# Side-chain changes in a nanobody directed at an archaeal PRC-barrel protein

A tyrosine is the only aromatic residue in the site considered here, on a PRC-barrel domain-containing protein from Archaea. It belongs to a surface built mostly of strands and loops, where aliphatic side chains mingle with acidic ones. The binder is a nanobody (VHH), and each chain is numbered sequentially, without an antibody numbering scheme.

Target, possibly one domain of the full protein: MVKLILARQLAGRKLITNDGEEIGRLVDILINEKNGKLETLVVEPNPDNLTMRKMKKEEGLVYIPYTAILAASDYVIVDKKSFM

Starting nanobody: QVQLVESGGGVVQPGRSLRLSCAASGSGSSIAKVGWYRQAPGKQRELVASILSGSGRTNYADSVKGRFTISRDNSKNTMYLQMNSLKPEDTAVYYCYALSVTVDSSGVVNIEYYWGQGTQVTVSS

Structure prediction before any mutation:
């Protein structure tokens, strides 16, 4: 319930690092099924971003820890150090 | 630890339909995506369709768009591939898969694929 509402509200928003890099768009958020906590961000990477070019991709998507989020509004701000 | 079992394959005439099923079981890891690959004789395994576990965003190979539909029934822990307007070139072994994504205590993301055994689909006059 809460997972679906949050994913719908945040889906499509740009992810921007704390130093201003646009790294991609949020397409999904995964829950740890054992404890119900948000665990992982599913990101459609910006192909022009050098950081994201270095990230491991699975079927074109990048997976980042939920704990990398610093703030969420019209943009999702992430801490670059938390996922490199 | 995730086990996947496909069913619903068979031999059908061109233009007909089949529905594949993939039942999942086992101890839960966080499943990010589920879907179907297929492999025809002498060809590389190719993605057919996938669906993100949370948002439900789907992705389809160009060759099946408009003919195939992926769906999930979370109450039965089962996913489906509805295959309409089947063509001889759809003949292949179809594999369901699940992509598991976990984050350890150090913040490291771990990714693992689980595969079913495959089910044969043959489209022939």
């Amino acid at each position: 319930m809460v997972k679906l509402i949050l994913a719908r509200q945040l889906a499509g928003r740009k992810l921007i690092t704390n130093d201003g890099e646009e790294i991609g768009r949020l397409v999904d958020i995964l829950i740890n099924e054992k404890n119900g906590k948000l665990e992982t961000l599913v990101v459609e990477p910006n192909p022009d971003n050098l950081t994201m070019r270095k990230m491991k991709k699975e079927e074109g998507l990048v997976y980042i820890p939920y704990t990398a989020i610093l703030a969420a509004s019209d943009y999702v701000i992430v801490d670059k150090k938390s996922f490199m | 630890q995730v086990q996947l079992v496909e069913s619903g394959g068979g031999v059908v005439q061109p233009g007909r339909s089949l529905r594949l099923s993939c039942a999942a079981s086992g101890s839960g890891s966080s499943i990010a995506k589920v879907g179907w690959y297929r492999q025809a004789p002498g060809k590389q395994r190719e993605l057919v369709a996938s669906i993100l576990s949370g948002s439900g965003r789907t992705n389809y190979a160009d060759s099946v768009k408009g003919r195939f539909t992926i769906s999930r029934d979370n109450s039965k822990n089962t996913m489906y591939l509805q295959m309409n307007s089947l063509k001889p070139e759809d003949t292949a072994v179809y594999y369901c898969y699940a992509l598991s994504v976990t984050v350890d205590s150090s913040g490291v993301v771990n990714i693992e694929y689980y595969w079913g055994q495959g089910t044969q689909v043959t489209v022939s006059s």

All structures and effects on binding are computed predictions, not measurements.

At the start, nanobody CDR3 lies over that tyrosine, Y63, and target L30 and P65. CDR2 hydrogen-bonds to target V27 and D28, while K33 of CDR1 forms a salt bridge with target E59. Each design is made from, and compared with, the best so far, called the reference.

## Y113R

With Y113R, predicted affinity increases. The CDR3 tyrosine hydrogen-bonded to target E58, whereas arginine packs against E58 and forms salt bridges with it and E59. Nanobody K33 now reaches E58 too, although Y97 and I111 lose some packing on this loop. A positive charge probably suits the adjacent carboxylates better than a neutral hydroxyl does. This design becomes the reference.

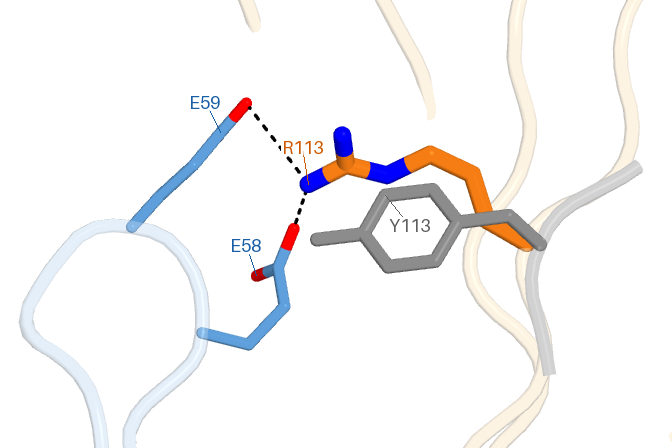
Y113R beside target E58 and E59, with the old side chain gray, the new one orange and target residues blue. The close-ups each come from a single predicted structure, whose polar contacts are dashed; the text goes by what most predictions agree on, which may be fewer bonds.

## S55D/T102G

The S55D/T102G design is strongly disfavored by the calculation, which yields no reliable pose. In CDR2, S55 hydrogen-bonded to the backbone of target V27 and to D28; in CDR3, T102 only grazed target E39. Aspartate may be repelled by D28, and glycine may loosen CDR3, but the effects cannot be separated. Neither change is kept.

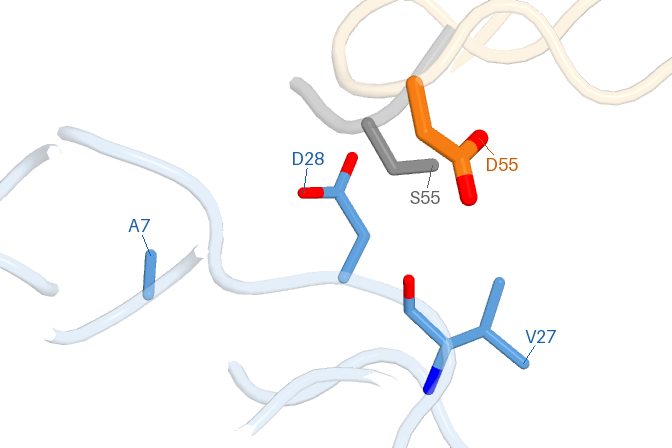
S55D with target A7, V27 and D28.

## L99F

L99F makes predicted affinity fall sharply, and the nanobody can no longer be placed with confidence. The CDR3 leucine rested against target E58 and Y63. Although phenylalanine is also hydrophobic, its broad, rigid ring probably does not fit that space. Leucine stays.

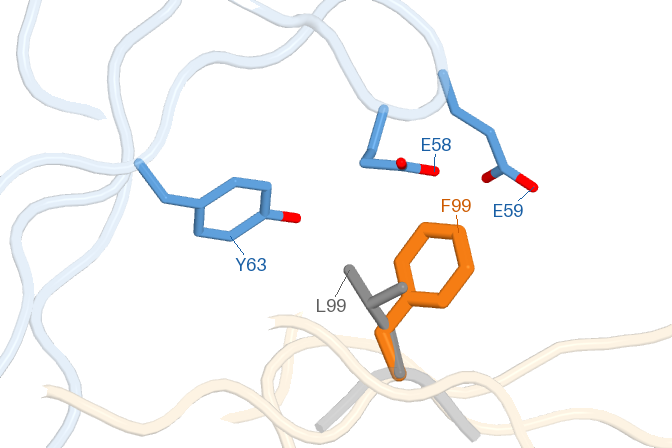
L99F with target E58, E59 and Y63.

## S55Y

Predicted affinity is essentially unchanged by S55Y. Tyrosine keeps the main-chain hydrogen bond to target D28, trades serine's bond to the V27 backbone for one to that of A7, and packs on A7, R8, A11, V27 and D28. Nanobody L52 also gains target V42 and L61. There is evidently room for a ring, but the added contact brings no clear benefit, and serine remains.

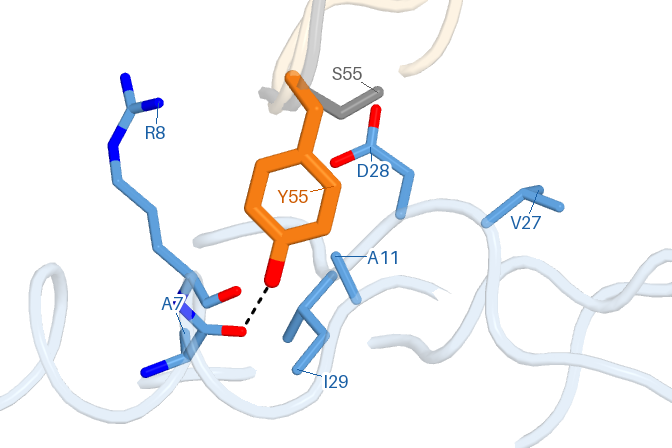
S55Y among target A7, R8, A11, V27, D28 and I29.

## G28I/R113Y

Under G28I/R113Y the modelled interface deteriorates. Nanobody G28, in CDR1, brushed target E33 and K34, and isoleucine finds no lasting contact. Tyrosine at 113 replaces the salt bridges to target E58 and E59 with a hydrogen bond to E58, and nanobody K33 loses its pairing with E58. This reversal of Y113R could account for the result, though isoleucine may contribute. The reference stands.

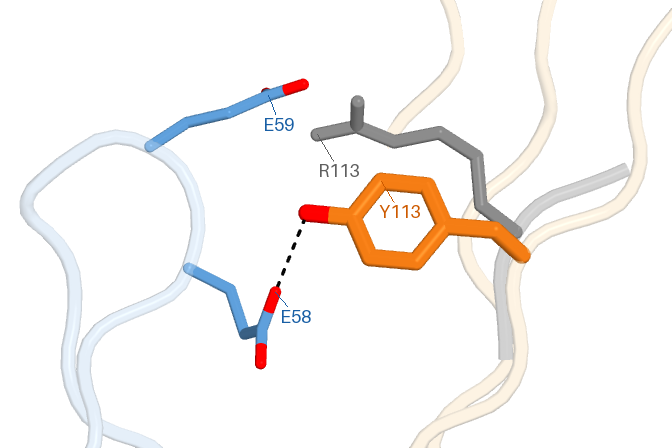
R113Y beside target E58 and E59.

## S30L/R113E

Predicted affinity is far lower for S30L/R113E, with no dependable pose. In this reference, S30 of CDR1 hydrogen-bonds to target E39, which a leucine side chain cannot do. Glutamate at 113 puts a negative charge where arginine paired with target E58 and E59. Either change could be damaging, and both are dropped.

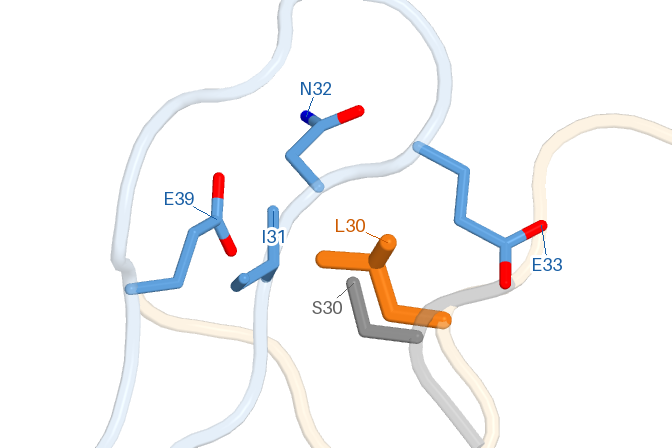
S30L with target I31, N32, E33 and E39.

## K33R/G54L

K33R/G54L causes a large decrease in predicted affinity and leaves the pose unresolved. Nanobody K33 formed salt bridges with target E58 and E59, and the backbone of G54, in CDR2, bonded to target D28. Arginine preserves the charge but has a bulkier tip, while leucine adds a branched side chain where there was none. Either might fit poorly, and neither is retained.

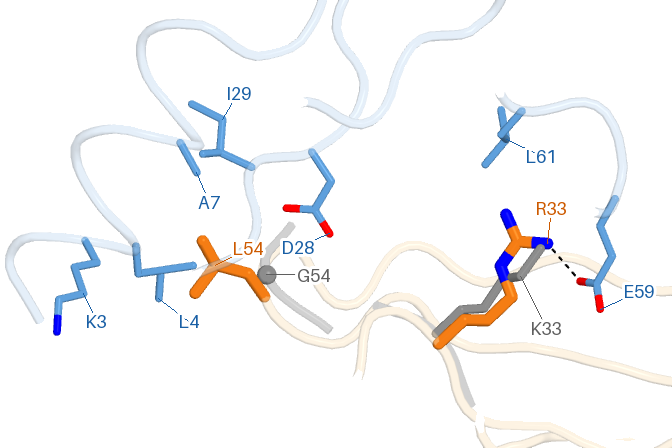
K33R and G54L with target K3, L4, A7, D28, I29, E59 and L61.

## G54Y/I111M

The modelled interface improves with G54Y/I111M. Tyrosine retains the backbone bond to target D28, packs on L4, L30 and I31, and hydrogen-bonds to E33. A ring with a polar tip seems well matched to a hydrophobic patch bordered by a carboxylate. In CDR3, methionine keeps isoleucine's contact with target Y63 and extends to E58. Their separate contributions are unresolved here, and both enter the reference.

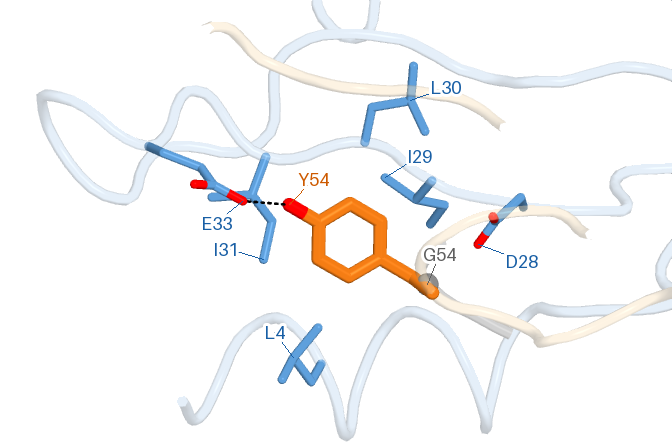
G54Y with target L4, D28, I29, L30, I31 and E33.

## Y54I/R57P

For Y54I/R57P, predicted affinity falls. Isoleucine holds none of tyrosine's contacts steadily. In CDR2, R57 packed on target V27 and paired with E44, albeit near the like-charged R25; proline only skims V27 and D28. Nanobody S30, A32 and Y37 also lose contacts, suggesting a wider shift that either change might cause. The design is set aside.

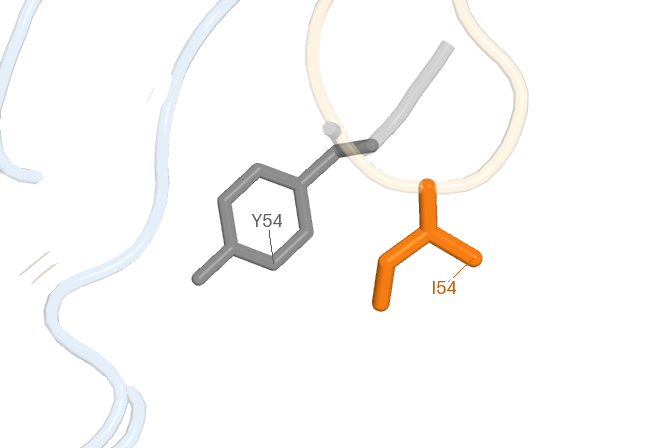
Y54I, with the old binder laid onto the new pose and no target residue close enough to be drawn.

## Y97F/R113E

Y97F/R113E is disfavored by the calculation. In this reference, Y97 of CDR3 has only slight contact with target E58 and E59, and phenylalanine likewise grazes E58. R113 here packs against E58, whereas glutamate has no stable partner. Charge repulsion is a plausible cause, but loss of the tyrosine hydroxyl is not tested separately. Both changes are discarded.

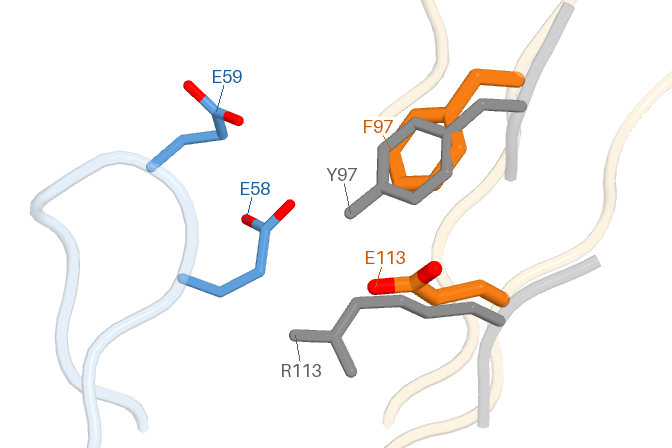
R113E and Y97F near target E58 and E59.

## S30H/M111H

Predicted affinity decreases with S30H/M111H. Histidine at 30 exchanges serine's bond to the backbone of target I31 for packing on N32 and a hydrogen bond to E39. Histidine at 111 keeps target Y63 but lies against K56 instead of E58. Nanobody K33 loses its salt bridge to E58, and V101 and V103 lose contacts with target T40 and E39, respectively. The reference is unchanged.

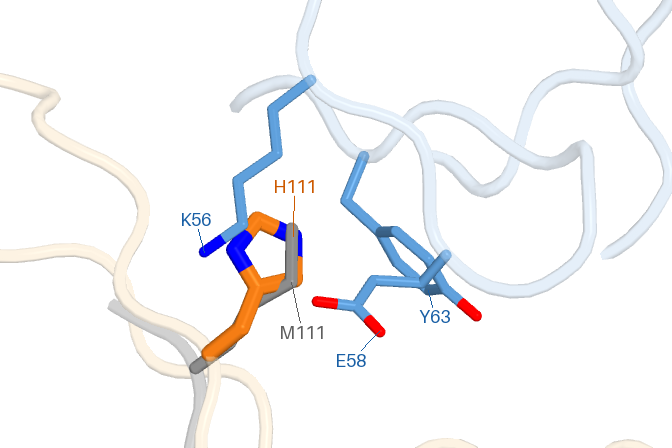
M111H with target K56, E58 and Y63.

## S30H/S53Q

With S30H/S53Q, predicted affinity rises. H30 again packs on target N32 and bonds to E39. In CDR2, S53 was scarcely in contact with target D28, and Q53 bonds to it through the main chain, so glutamine may act by adjusting the loop. Nanobody V101 and V103 again lose contacts with T40 and E39, which points to M111H as the likelier liability in the preceding design. Both changes join the reference, although neither can take sole credit.

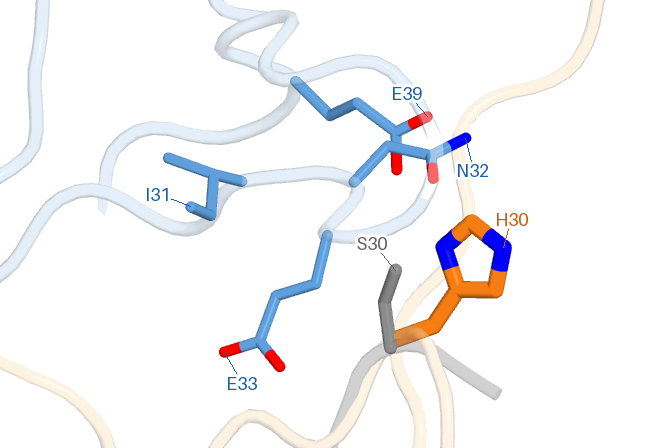
S30H with target I31, N32, E33 and E39.

## R57Y/L99I

R57Y/L99I leaves predicted affinity about level. Tyrosine keeps arginine's packing on target V27 but gives up the salt bridge to E44. Isoleucine retains target E58 and loses Y63, while nanobody Y97 gains packing on E59. The changes may each be neutral or may offset one another, and the pair is not adopted.

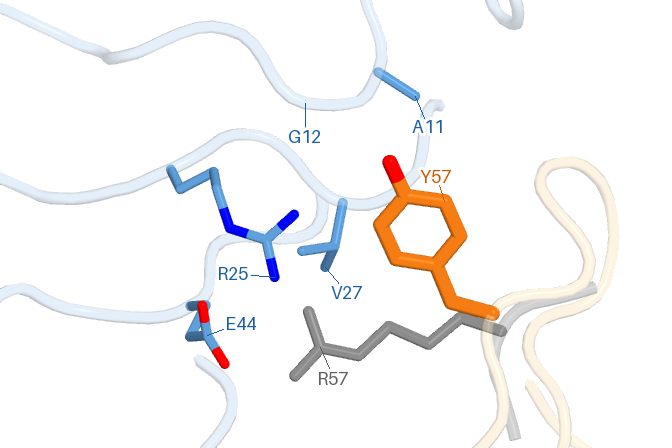
R57Y with target A11, G12, R25, V27 and E44.

## K33H/M111N

The modelled interface deteriorates on introducing K33H/M111N. Histidine packs on target E59 and hydrogen-bonds to it and Y63, but lysine's salt bridges are gone. Asparagine bonds to target E58 in place of methionine's packing on E58 and Y63. Nanobody L99 and V101 lose Y63 and L30, respectively, though V103 gains T40 and Y63. The polar contacts seem a poor exchange for charge pairing and hydrophobic cover, and neither change is kept.

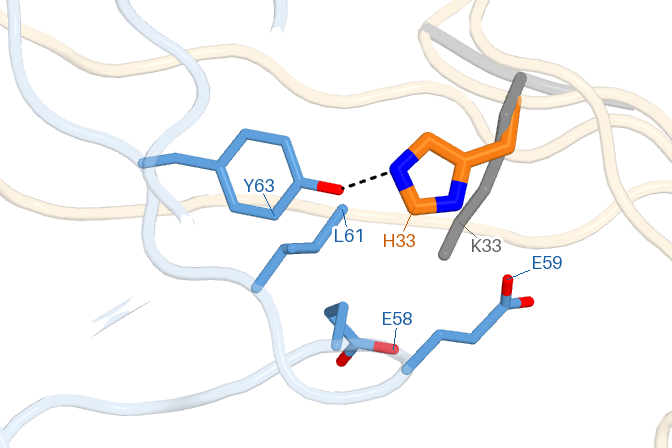
K33H with target E58, E59, L61 and Y63.

## R57Y/Y97G

R57Y/Y97G is favored by the calculation. Y57 again forgoes the salt bridge to target E44, but now packs on A11 as well as V27. Glycine removes the hydrogen bond that Y97 makes to target E59 in this reference and contacts nothing consistently. The neutral ring may suit the surface near target R25, or removing Y97 may relieve crowding; the contacts do not settle this. The pair is carried into the reference.

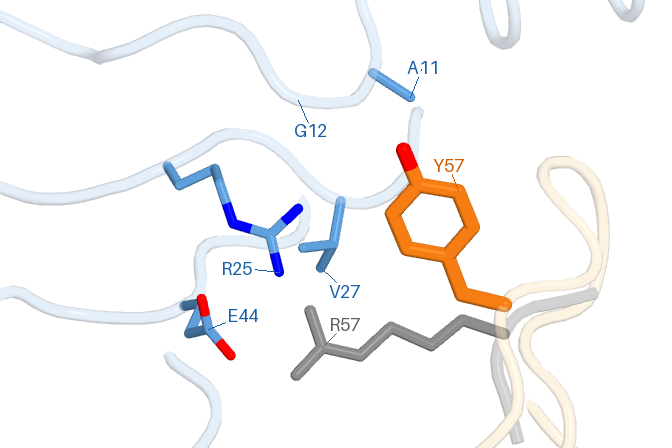
R57Y, from the design with Y97G, with target A11, G12, R25, V27 and E44.

## Y54E

Predicted affinity is lower with Y54E. Glutamate keeps the backbone bond to target D28 and packing on L30 and I31, but loses L4 and all contact with E33. Nanobody V101 also leaves L30. A carboxylate is probably ill suited to a hydrophobic patch flanked by acids, and tyrosine is retained.

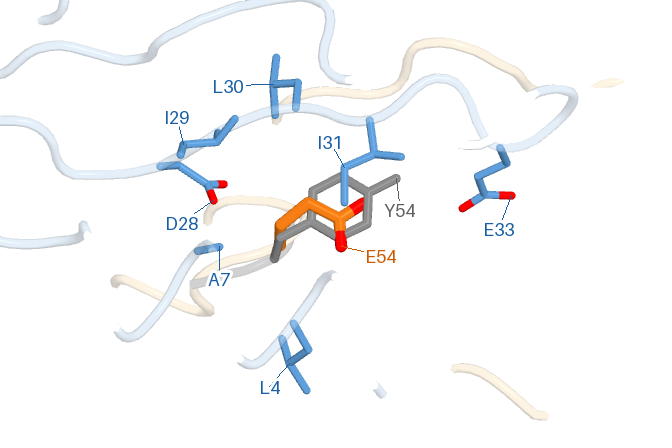
Y54E with target L4, A7, D28, I29, L30, I31 and E33.

## Y54V

Y54V decreases predicted affinity. Valine preserves the D28 backbone bond and touches target L4, but no longer reaches L30, I31 or E33. Nanobody Y57 and V101 lose target A11 and L30, respectively, while V103 gains E39. Hydrophobicity without the ring's reach appears insufficient, so the reference stands.

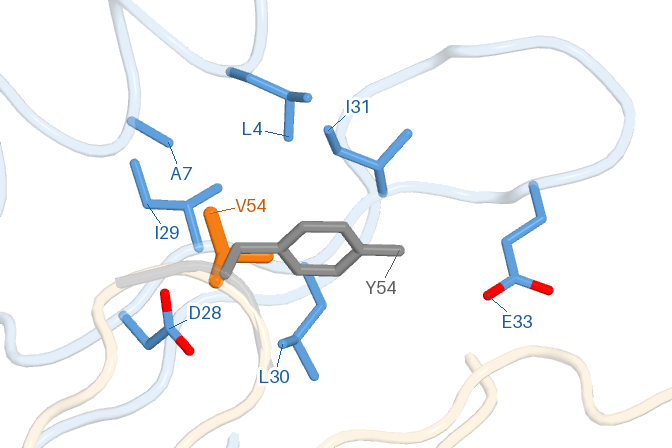
Y54V with target L4, A7, D28, I29, L30, I31 and E33.

## Y54L

With Y54L the modelled interface deteriorates markedly. Like valine, leucine keeps only target L4 and the backbone bond to D28. Nanobody Y57 trades target A11 for a hydrogen bond to E44, L52 gains L61, and V109 loses P65. The missing ring contacts plausibly matter, but do not explain why leucine fares worse than valine. Tyrosine stays.

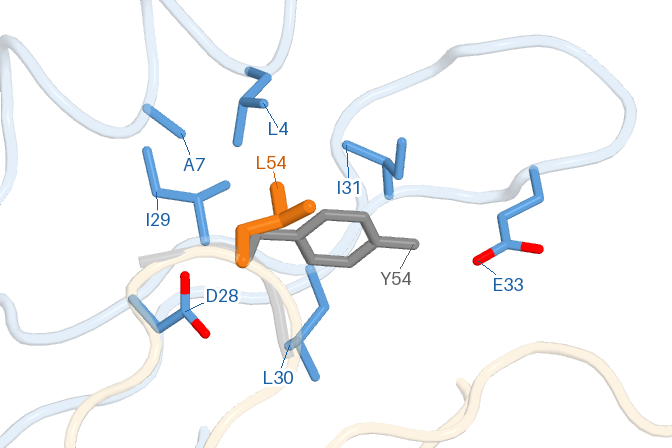
Y54L with target L4, A7, D28, I29, L30, I31 and E33.

## Q53D

Predicted affinity falls steeply with Q53D. The backbone bond to target D28 survives, but aspartate brings a negative charge close to target E33. Nanobody Y54 loses its packing on E33, and Y57 and V109 lose target A11 and P65, respectively. Repulsion probably disturbs CDR2 and the contacts beyond it. Glutamine is kept.

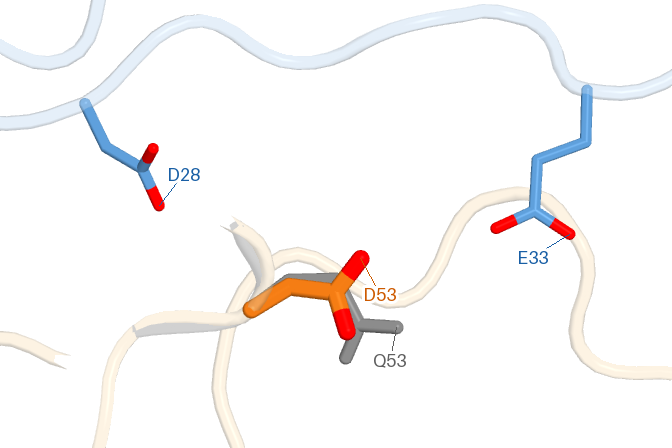
Q53D beside target D28 and E33.

## What the predictions favor at this site

The best design overall comes from the R57Y/Y97G step and carries S30H/S53Q/G54Y/R57Y/Y97G/I111M/Y113R. Its interface is modelled with confidence, and its predicted affinity is far higher than that of the starting nanobody.

Its sequence is: QVQLVESGGGVVQPGRSLRLSCAASGSGSHIAKVGWYRQAPGKQRELVASILQYSGYTNYADSVKGRFTISRDNSKNTMYLQMNSLKPEDTAVYYCGALSVTVDSSGVVNMERYWGQGTQVTVSS

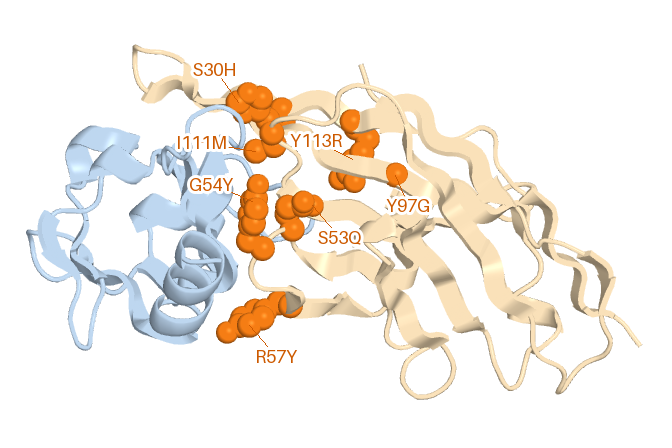
The whole final complex, with the target pale blue, the binder pale orange and side chains that differ from the start as orange spheres.

The predictions favor positive charge opposite target E58 and E59, supplied by nanobody K33 and R113, with the arginine supported by a single change. Around target Y63, L30 and P65 they favor the nonpolar, non-aromatic side chains of nanobody L99, V101, V109 and M111, although V101 and V109 are never varied.

CDR2 holds target D28 through the backbone of positions 53 to 55. Tyrosine is preferred at 54, where it spans target L4, L30 and I31 and bonds to E33. Position 55 accepts serine or tyrosine, and position 97 can do without a side chain. Nanobody H30 against target N32 and E39, Q53 beside D28, and Y57 on A11 and V27 are favored only as parts of paired changes.

The predictions argue against phenylalanine at 99, valine or leucine in place of the ring at 54 and, more tentatively, polar residues at 111. Most consistently, they disfavor new negative charge facing this acidic site: directly at nanobody positions 53 and 54, and within paired changes at 55 and 113.